User: What is the target, and where does the minibinder sit on it?

Target: MPVRVAIAEDDVLLRAGLSQLITIADGLEMVGAAADLPSIVELVEAERPDLVITDVRMPPTSTDEGIQLATRLRRDHPAIGVIVLSQYHEPAYALALLGDGVEGRGYLLKERVAHVRELTEAVHRVADGGSVIDPAVVATLVRTHGATRTALDVLSPRETEVLAEMAQGKNNLAIARTLHLTERAVEKHANQIFGKLGLATEPDINRRVRAVLMFLDHRK

Starting binder: MSELEKKVAGMSKEELVEFVKRMYRESGGKASVVFYLVMLYAYTQKMSLDDAEELYRRSRREVRR

Predicted complex (target, then binder):
């Protein structure tokens, strides 16, 4: 039984090239393509694909529509796999995609689509409930943690204590109780941590996760 | 079959690479042009995935020269 694939990509040539790739590949079947978030949602409802390959950024906002799609499908059609393609090494999107669990999700760089056997293997694995993260994205996550070790040195002792408690999975109330602070003080320290680590412009979910990962990598 | 598809289908691999180089330059250096034309060619020639990948990698090297 072929894996039924839908594509969400606003670049006309990349969309056409991906469609040809899916057509060439054994065990895959192209069921449709869309260029924006509303259109891929409609296509999914009409065709019920086994897997969607989507860009991170596409209309209407060109920010994180592929992540929004993956979140929506986790709720509405949990059996549908999603592979998100990113043009850049932005590991925050990978963390956002995988934050609800890794099953049935893939995150690949767009340059990886030319490694056609790797892409088709990723499609099969993700459609079967597995997960795939582009090795170049993994390398960036490791490098980012290494590159931020000096950034962790600029944290105050109190900020370091707060981050260590975050890394144990504590919420702000639990941190406040442990460190004998108010919740408001913990929030203020968290914001200072994010600023010092260069995460102030990240979506809130990604900032906390990334700060914890940076801390855990540093704890050697 | 589109006119571009017919044109590409009639090319050798060498002719395709030179065509891709011209189209890449005319597009202002869009990598998606390389991907699209190579995948279209692979489709018209019923190429294996491995051969399509090799041709794409070759084409990417050639447009950088």
């Amino acid at each position: 039984m072929p894996v039924r694939v839908a594509i969400a990509e606003d670049d006309v040539l990349l969309r056409a090239g991906l469609s040809q790739l899916i057509t060439i590949a054994d065990g895959l079947e192209m069921v449709g393509a869309a260029a924006d978030l509303p259109s891929i949602v409609e296509l999914v409802e009409a065709e019920r694909p086994d897997l969607v390959i989507t860009d991170v950024r596409m209309p209407p906002t060109s920010t994180d529509e592929g992540i929004q799609l993956a979140t929506r499908l986790r709720r509405d059609h949990p059996a549908i796999g999603v592979i998100v393609l990113s043009q850049y090494h932005e590991p925050a999107y990978a963390l956002a995609l995988l934050g609800d669990g890794v099953e049935g999700r893939g995150y690949l760089l767009k340059e990886r689509v030319a490694h056609v056997r790797e892409l088709t293997e990723a499609v099969h694995r993700v459609a079967d409930g597995g997960s795939v993260i582009d090795p170049a994205v993994v390398a960036t996550l490791v490098r980012t943690h290494g590159a931020t070790r000096t950034a962790l040195d600029v944290l105050s002792p109190r900020e370091t204590e707060v981050l260590a408690e975050m890394a144990q999975g504590k919420n702000n109330l639990a941190i406040a109780r442990t460190l004998h602070l108010t919740e408001r003080a913990v929030e203020k320290h968290a914001n200072q941590i994010f600023g010092k680590l260069g995460l102030a412009t990240e979506p809130d979910i990604n900032r906390r996760v990334r700060a914890v990962l940076m801390f855990l990598d540093h704890r050697k | 079959m589109s006119e571009l598809e017919k044109k590409v289908a009639g090319m050798s691999k060498e002719e395709l690479v030179e065509f891709v180089k011209r189209m890449y330059r005319e597009s202002g250096g869009k990598a998606s042009v390389v991907f699209y034309l190579v995948m279209l060619y692979a489709y018209t020639q019923k190429m294996s995935l491995d051969d399509a990948e090799e041709l794409y990698r070759r084409s990417r090297r050639e447009v950088r020269r």

Advisor: It is a two-component transcriptional regulator of the LuxR family. The site spans two mostly helical stretches, around target Leu13 to Ile24 and Val113 to Thr120, which face the binder's third and fourth helices. Every verdict on binding, like every structure, comes from prediction rather than measurement.

User: What happens to the binder with tyrosine in place of Asp50 and serine in place of Arg57?

Advisor: Predicted binding is essentially unchanged. Tyr50 rests against target Arg117, replacing the aspartate's salt bridge, and Ser57 gives up the hydrogen bond to target His115. Neither polar link seems essential. The starting design remains the parent, the best design so far, on which the next mutant is built.

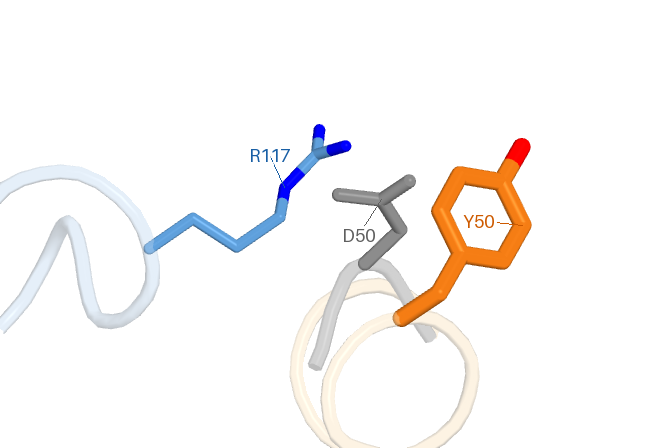
Tyrosine in place of Asp50 beside target Arg117, with the old side chain gray, the new one orange and the target's residues blue. The close-ups each come from a single predicted structure, whose polar contacts are dashed; the text counts only contacts that most of the models share.

User: And phenylalanine in place of Tyr36, with threonine in place of Ser59?

Advisor: Computed binding goes down. Tyr36 lies against target Leu13 and Ala16, while Ser59 has no lasting contact. The mutant has no reliable placement on the target, so contacts cannot show whether losing the tyrosine hydroxyl is responsible. Both substitutions are dropped.

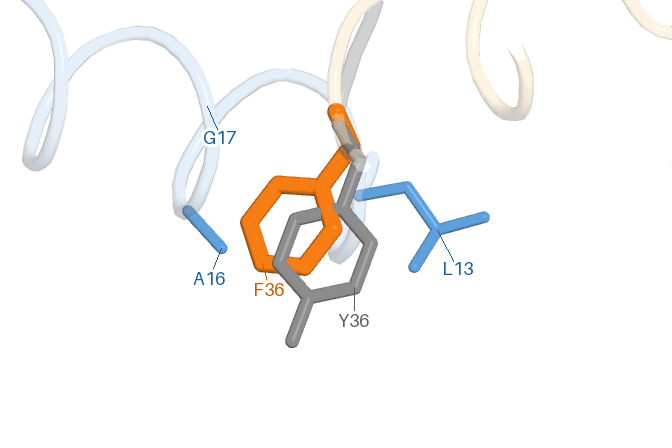
Phenylalanine in place of Tyr36, overlaid on the parent's pose near target Leu13, Ala16 and Gly17.

User: What about threonine in place of Phe35 and leucine in place of Met39?

Advisor: Predicted affinity is lower, and the parent stays. Phe35 covers target Leu14, Gly17, Leu18 and Val113, and Met39 meets Gly17 and Leu21. The mutant's position is uncertain. A small, polar threonine probably covers this greasy patch poorly, though Leu39 may share the blame.

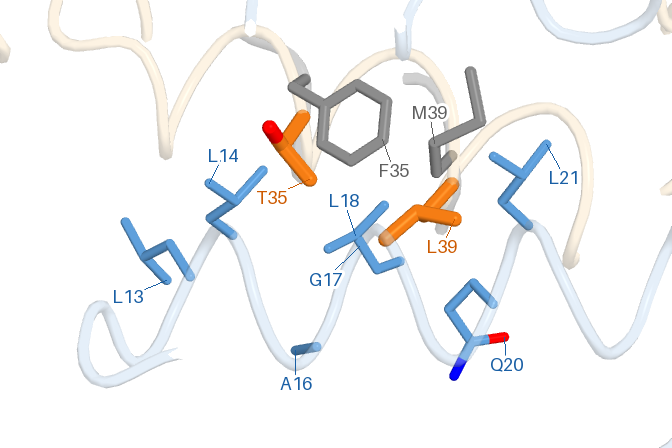
Threonine in place of Phe35 and leucine in place of Met39, overlaid on the parent's pose by target Leu14, Gly17, Leu18 and Leu21.

User: How does the binder fare with leucine in place of Tyr56 and glutamate in place of Arg57?

Advisor: Predicted binding is much stronger, and this mutant becomes the parent. Leu56 keeps the contact with target Ala114, while Glu57 loses the hydrogen bond to His115. Binder Leu49 now reaches target Arg117, and binder Arg60 meets Ala114. Leucine may fit the small alanine better than a bulky ring does, but this pair alone cannot assign the credit.

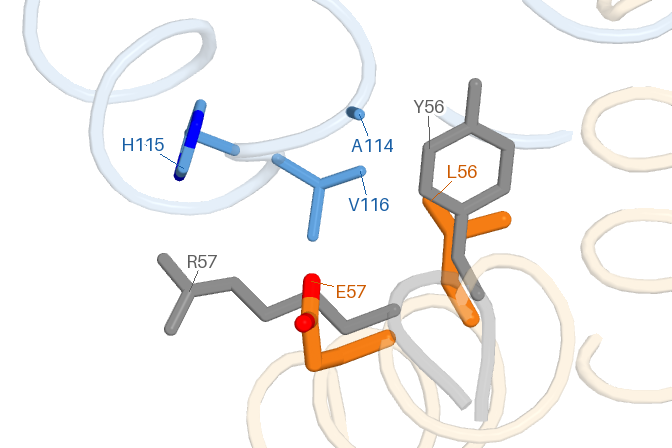
Leucine in place of Tyr56 and glutamate in place of Arg57, with target Ala114, His115 and Val116.

User: What comes of tryptophan in place of Leu49 and histidine in place of Glu53?

Advisor: Computed binding goes down sharply, so neither is kept. Leu49 nestles among target Ile24, Val116, Arg117 and Thr120, and Glu53 lies along His115 and Val116. No dependable arrangement emerges for the mutant. Tryptophan may be too large for that niche, although the histidine could also matter.

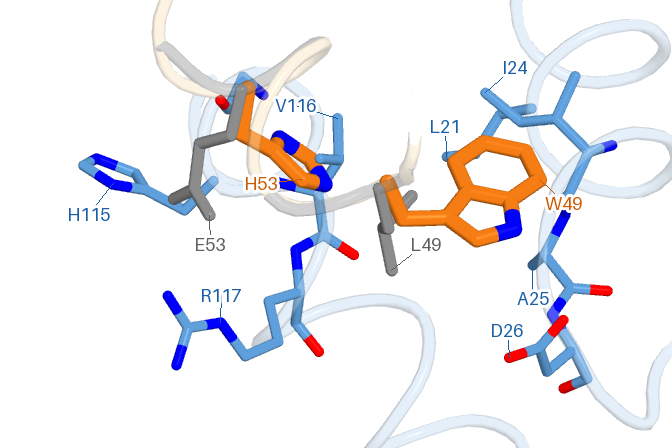
Tryptophan in place of Leu49 and histidine in place of Glu53, overlaid on the parent's pose near target Ile24, His115, Val116 and Arg117.

User: And leucine in place of Tyr36, with tryptophan in place of Tyr43?

Advisor: This mutant has far lower predicted affinity and is set aside. In the parent, Tyr36 touches target Leu13 and Ala16, and Tyr43 touches Gln20, Thr23 and Ile24. With both changed, the binder cannot be placed with confidence, and their effects cannot be separated.

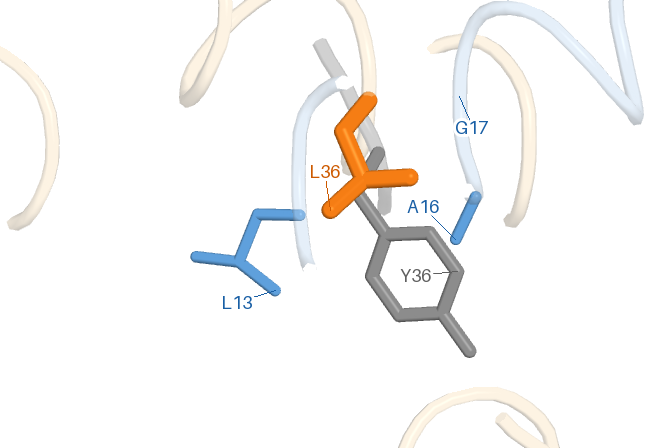
Leucine in place of Tyr36, with target Leu13, Ala16 and Gly17.

User: What does leucine in place of Phe35 do alone?

Advisor: Predicted binding is much weaker. In this parent the ring spans target Leu14, Gly17, Leu18, Leu21 and Val113, whereas the mutant has no clear docking position. Being hydrophobic is apparently not enough: glycine has no side chain, and a broad, flat ring probably fills the hollow over Gly17 better. Phe35 stays.

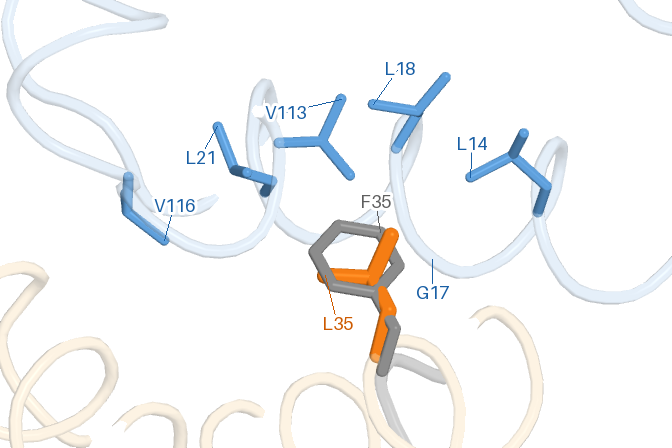
Leucine in place of Phe35, among target Leu14, Gly17, Leu18, Leu21 and Val113.

User: How about threonine in place of Ser32 and asparagine in place of Ser48?

Advisor: Computed binding goes up, and both pass into the parent. Ser32 sits against target Leu14, whereas Thr32 only grazes Asp11, Leu13 and Leu14. Loop position 48 has no steady contact either way. Binder Val33, Phe35 and Leu49 lose touch with target Leu13, Leu21 and Arg117, respectively, so the contacts do not explain the gain.

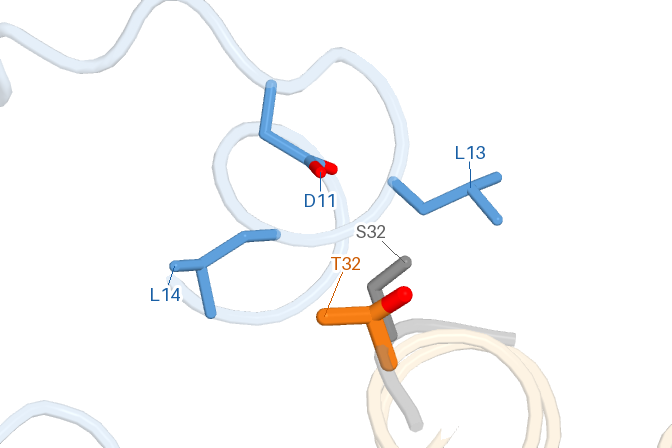
Threonine in place of Ser32, near target Asp11, Leu13 and Leu14.

User: What about arginine in place of both Leu40 and Leu56?

Advisor: Predicted affinity is far lower, leaving the parent as it is. Leu40 leans on target Gln20 and shares a backbone hydrogen bond with it, while Leu56 covers Ala114. The mutant's pose is unresolved. Long, charged side chains may suit one or both spots poorly.

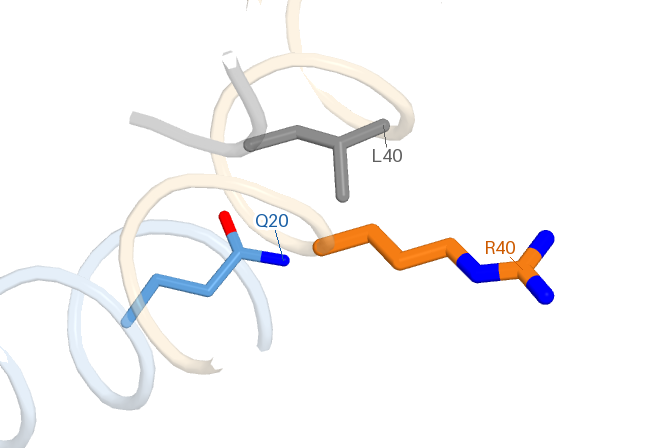
Arginine in place of Leu40, overlaid on the parent's pose beside target Gln20.

User: And tyrosine in place of Leu56, restoring the starting residue?

Advisor: Computed binding goes down steeply. Tyrosine touches target Val116 as well as Ala114, and binder Phe35 and Leu49 gain contacts with target Val113 and Arg117, respectively. Those additions do not explain the loss, but this single substitution suggests that leucine contributes to the earlier gain alongside Glu57. Leu56 is retained.

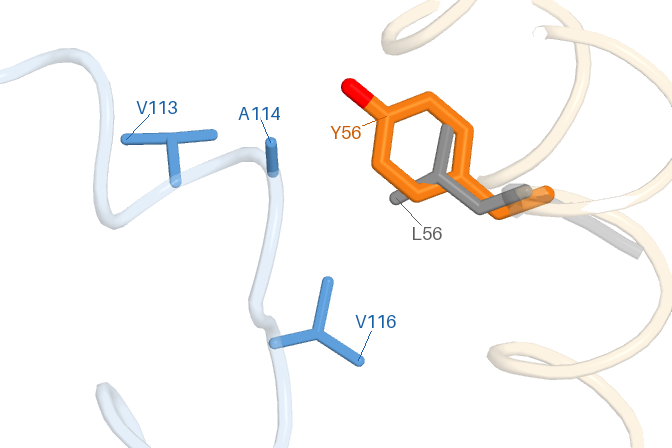
Tyrosine in place of Leu56, with target Val113, Ala114 and Val116.

User: What happens with arginine in place of Tyr43?

Advisor: Predicted affinity is higher, making this the new parent. Arg43 keeps the contacts with target Gln20, Thr23 and Ile24 and adds a hydrogen bond to Gln20. Its long stem probably does the ring's packing while its tip engages the amide. Binder Leu40 lets go of Gln20, binder Met39 picks it up, and binder Leu49 regains target Arg117.

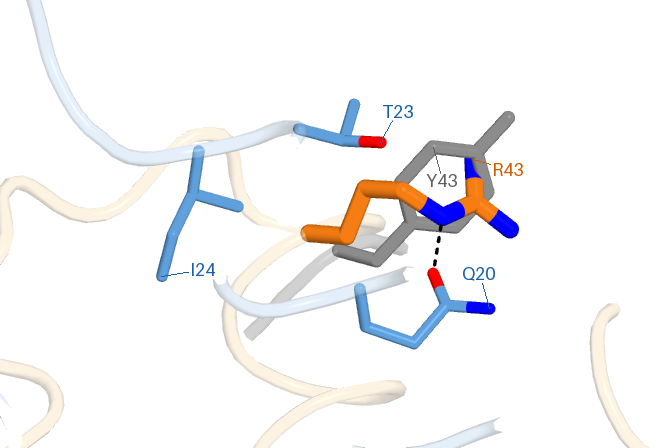
Arginine in place of Tyr43, beside target Gln20, Thr23 and Ile24.

User: What about tyrosine in place of both Met47 and Leu56?

Advisor: Predicted binding is weaker, and neither is kept. Tyr47 only brushes target Ile24, as methionine does, and Tyr56 again adds Val116 to its Ala114 contact. Binder Ala52 gains target Ile24 and binder Glu53 forms a salt bridge with Arg117, but binder Leu49 loses Val116. Given its effect alone, Tyr56 is the likelier cause.

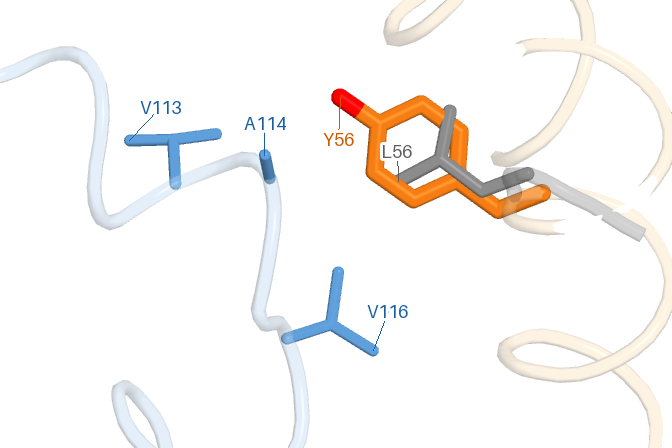
Tyrosine in place of Leu56, near target Val113, Ala114 and Val116.

User: And leucine in place of Tyr36 by itself?

Advisor: Computed binding holds about level, so the parent keeps Tyr36. Leu36 retains target Leu13 but not Ala16, and the binder shifts. Its Leu4, Ala31 and Thr32 reach target Leu13, Glu111 and Lys110, respectively, while its Arg43 loses the Gln20 hydrogen bond and the Thr23 and Ile24 contacts. These changes may cancel out. That casts suspicion on Trp43 in the earlier pair, though the parent differs.

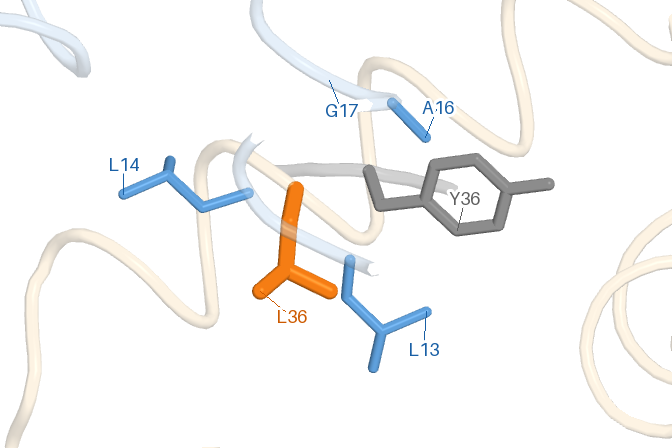
Leucine in place of Tyr36, with target Leu13, Leu14, Ala16 and Gly17.

User: What follows from threonine in place of Arg43 and glycine in place of Ala52?

Advisor: The result is much lower predicted affinity, and the parent stands. Thr43 still hydrogen-bonds to target Gln20 but no longer reaches Thr23 or Ile24, and Gly52 loses alanine's light touch on Ile24. Uncovering that patch may be costly, and glycine may also loosen the binder's helix.

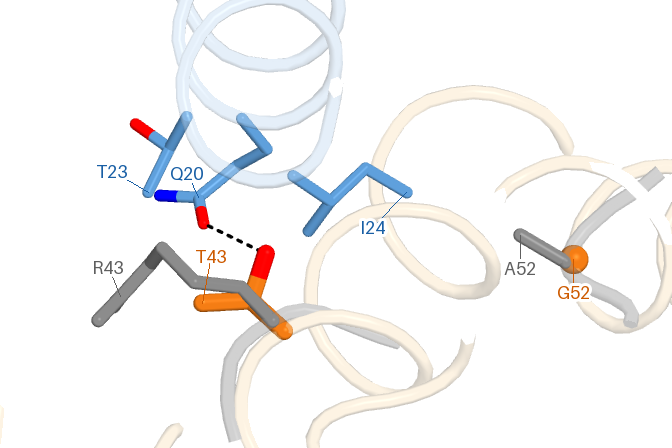
Threonine in place of Arg43 and glycine in place of Ala52, with target Gln20, Thr23 and Ile24.

User: How about histidine in place of Leu49 and phenylalanine in place of Leu56?

Advisor: Predicted binding is far weaker, so both leucines stay. Leu49 contacts target Ile24, Val116, Arg117 and Thr120, and Leu56 contacts Ala114, but the mutant yields no trustworthy complex. Histidine may be too polar for the first spot, and phenylalanine may share tyrosine's drawback at the second.

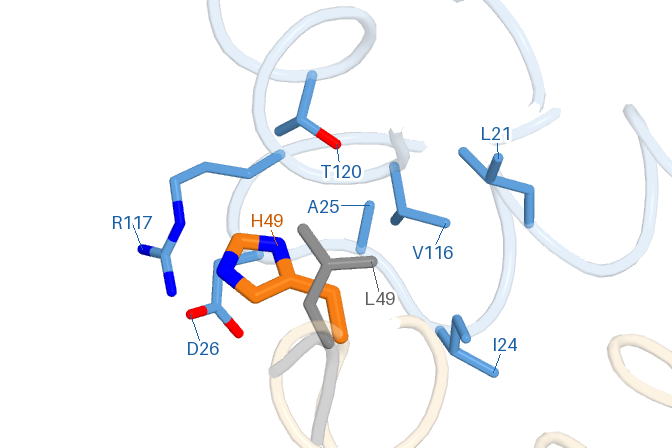
Histidine in place of Leu49, among target Ile24, Val116, Arg117 and Thr120.

User: And isoleucine in place of Phe35, with valine in place of Tyr36?

Advisor: Computed binding goes down a long way, and the pair is discarded. The parent's rings cover target Leu13, Leu14, Ala16, Gly17, Leu18 and Val113, while the mutant's placement is unclear. Losing Phe35 is a plausible cause, and both new residues branch close to the backbone, which suits helices less well.

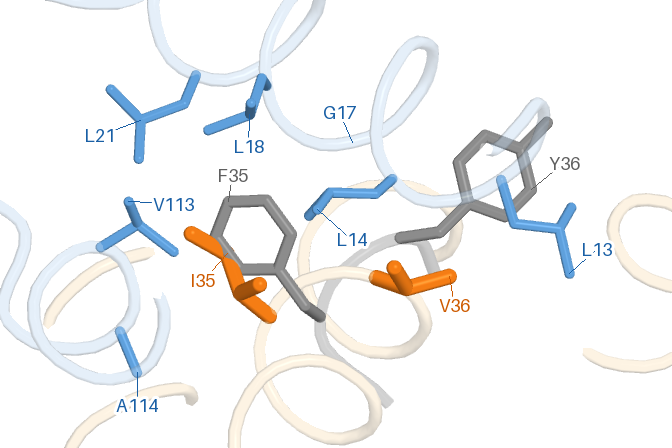
Isoleucine in place of Phe35 and valine in place of Tyr36, near target Leu13, Leu14, Gly17, Leu18 and Val113.

User: Which design is best overall?

Advisor: The parent carrying Thr32, Arg43, Asn48, Leu56 and Glu57. Its predicted binding is much stronger than the starting design's, and its interface is modelled with confidence.

Final binder: MSELEKKVAGMSKEELVEFVKRMYRESGGKATVVFYLVMLYARTQKMNLDDAEELLERSRREVRR

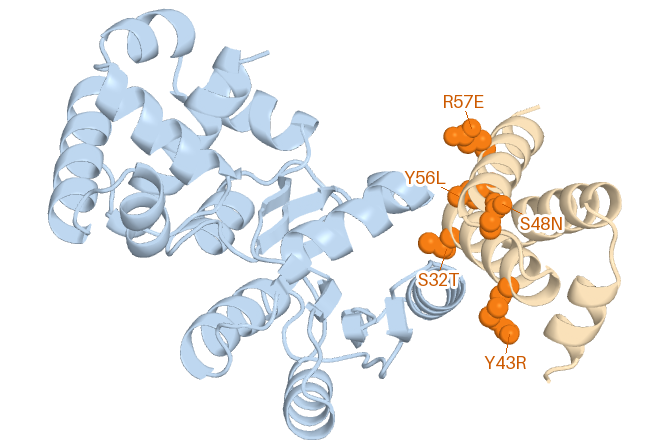
The final complex, with the target pale blue, the binder pale orange and side chains that differ from the start as orange spheres.

User: What does this target want from a binder?

Advisor: The predictions favor a closely fitted hydrophobic center with polar edges. On the binder's third helix, that means phenylalanine at 35 over target Gly17 and its neighboring leucines, and a long arginine at 43 that bonds to Gln20 while reaching Thr23 and Ile24. Binder Met39 covers target Leu21, though it is never varied alone. Binder Val33 and Tyr36 meet target Leu13, and position 36 tolerates leucine in the final background.

On the fourth helix, the predictions favor leucine at 56 against target Ala114 and, judging only from paired substitutions, leucine at 49 between target Ile24 and Val116. Binder Asp50, Glu53 and Arg60 line the edge at target Arg117, Val116 and Ala114, respectively, although the Asp50 salt bridge appears dispensable.

The clearest things to avoid are smaller, nonaromatic side chains at 35 and tyrosine at 56. Paired substitutions also argue against phenylalanine or arginine at 56, tryptophan or histidine at 49, and threonine or tryptophan at 43.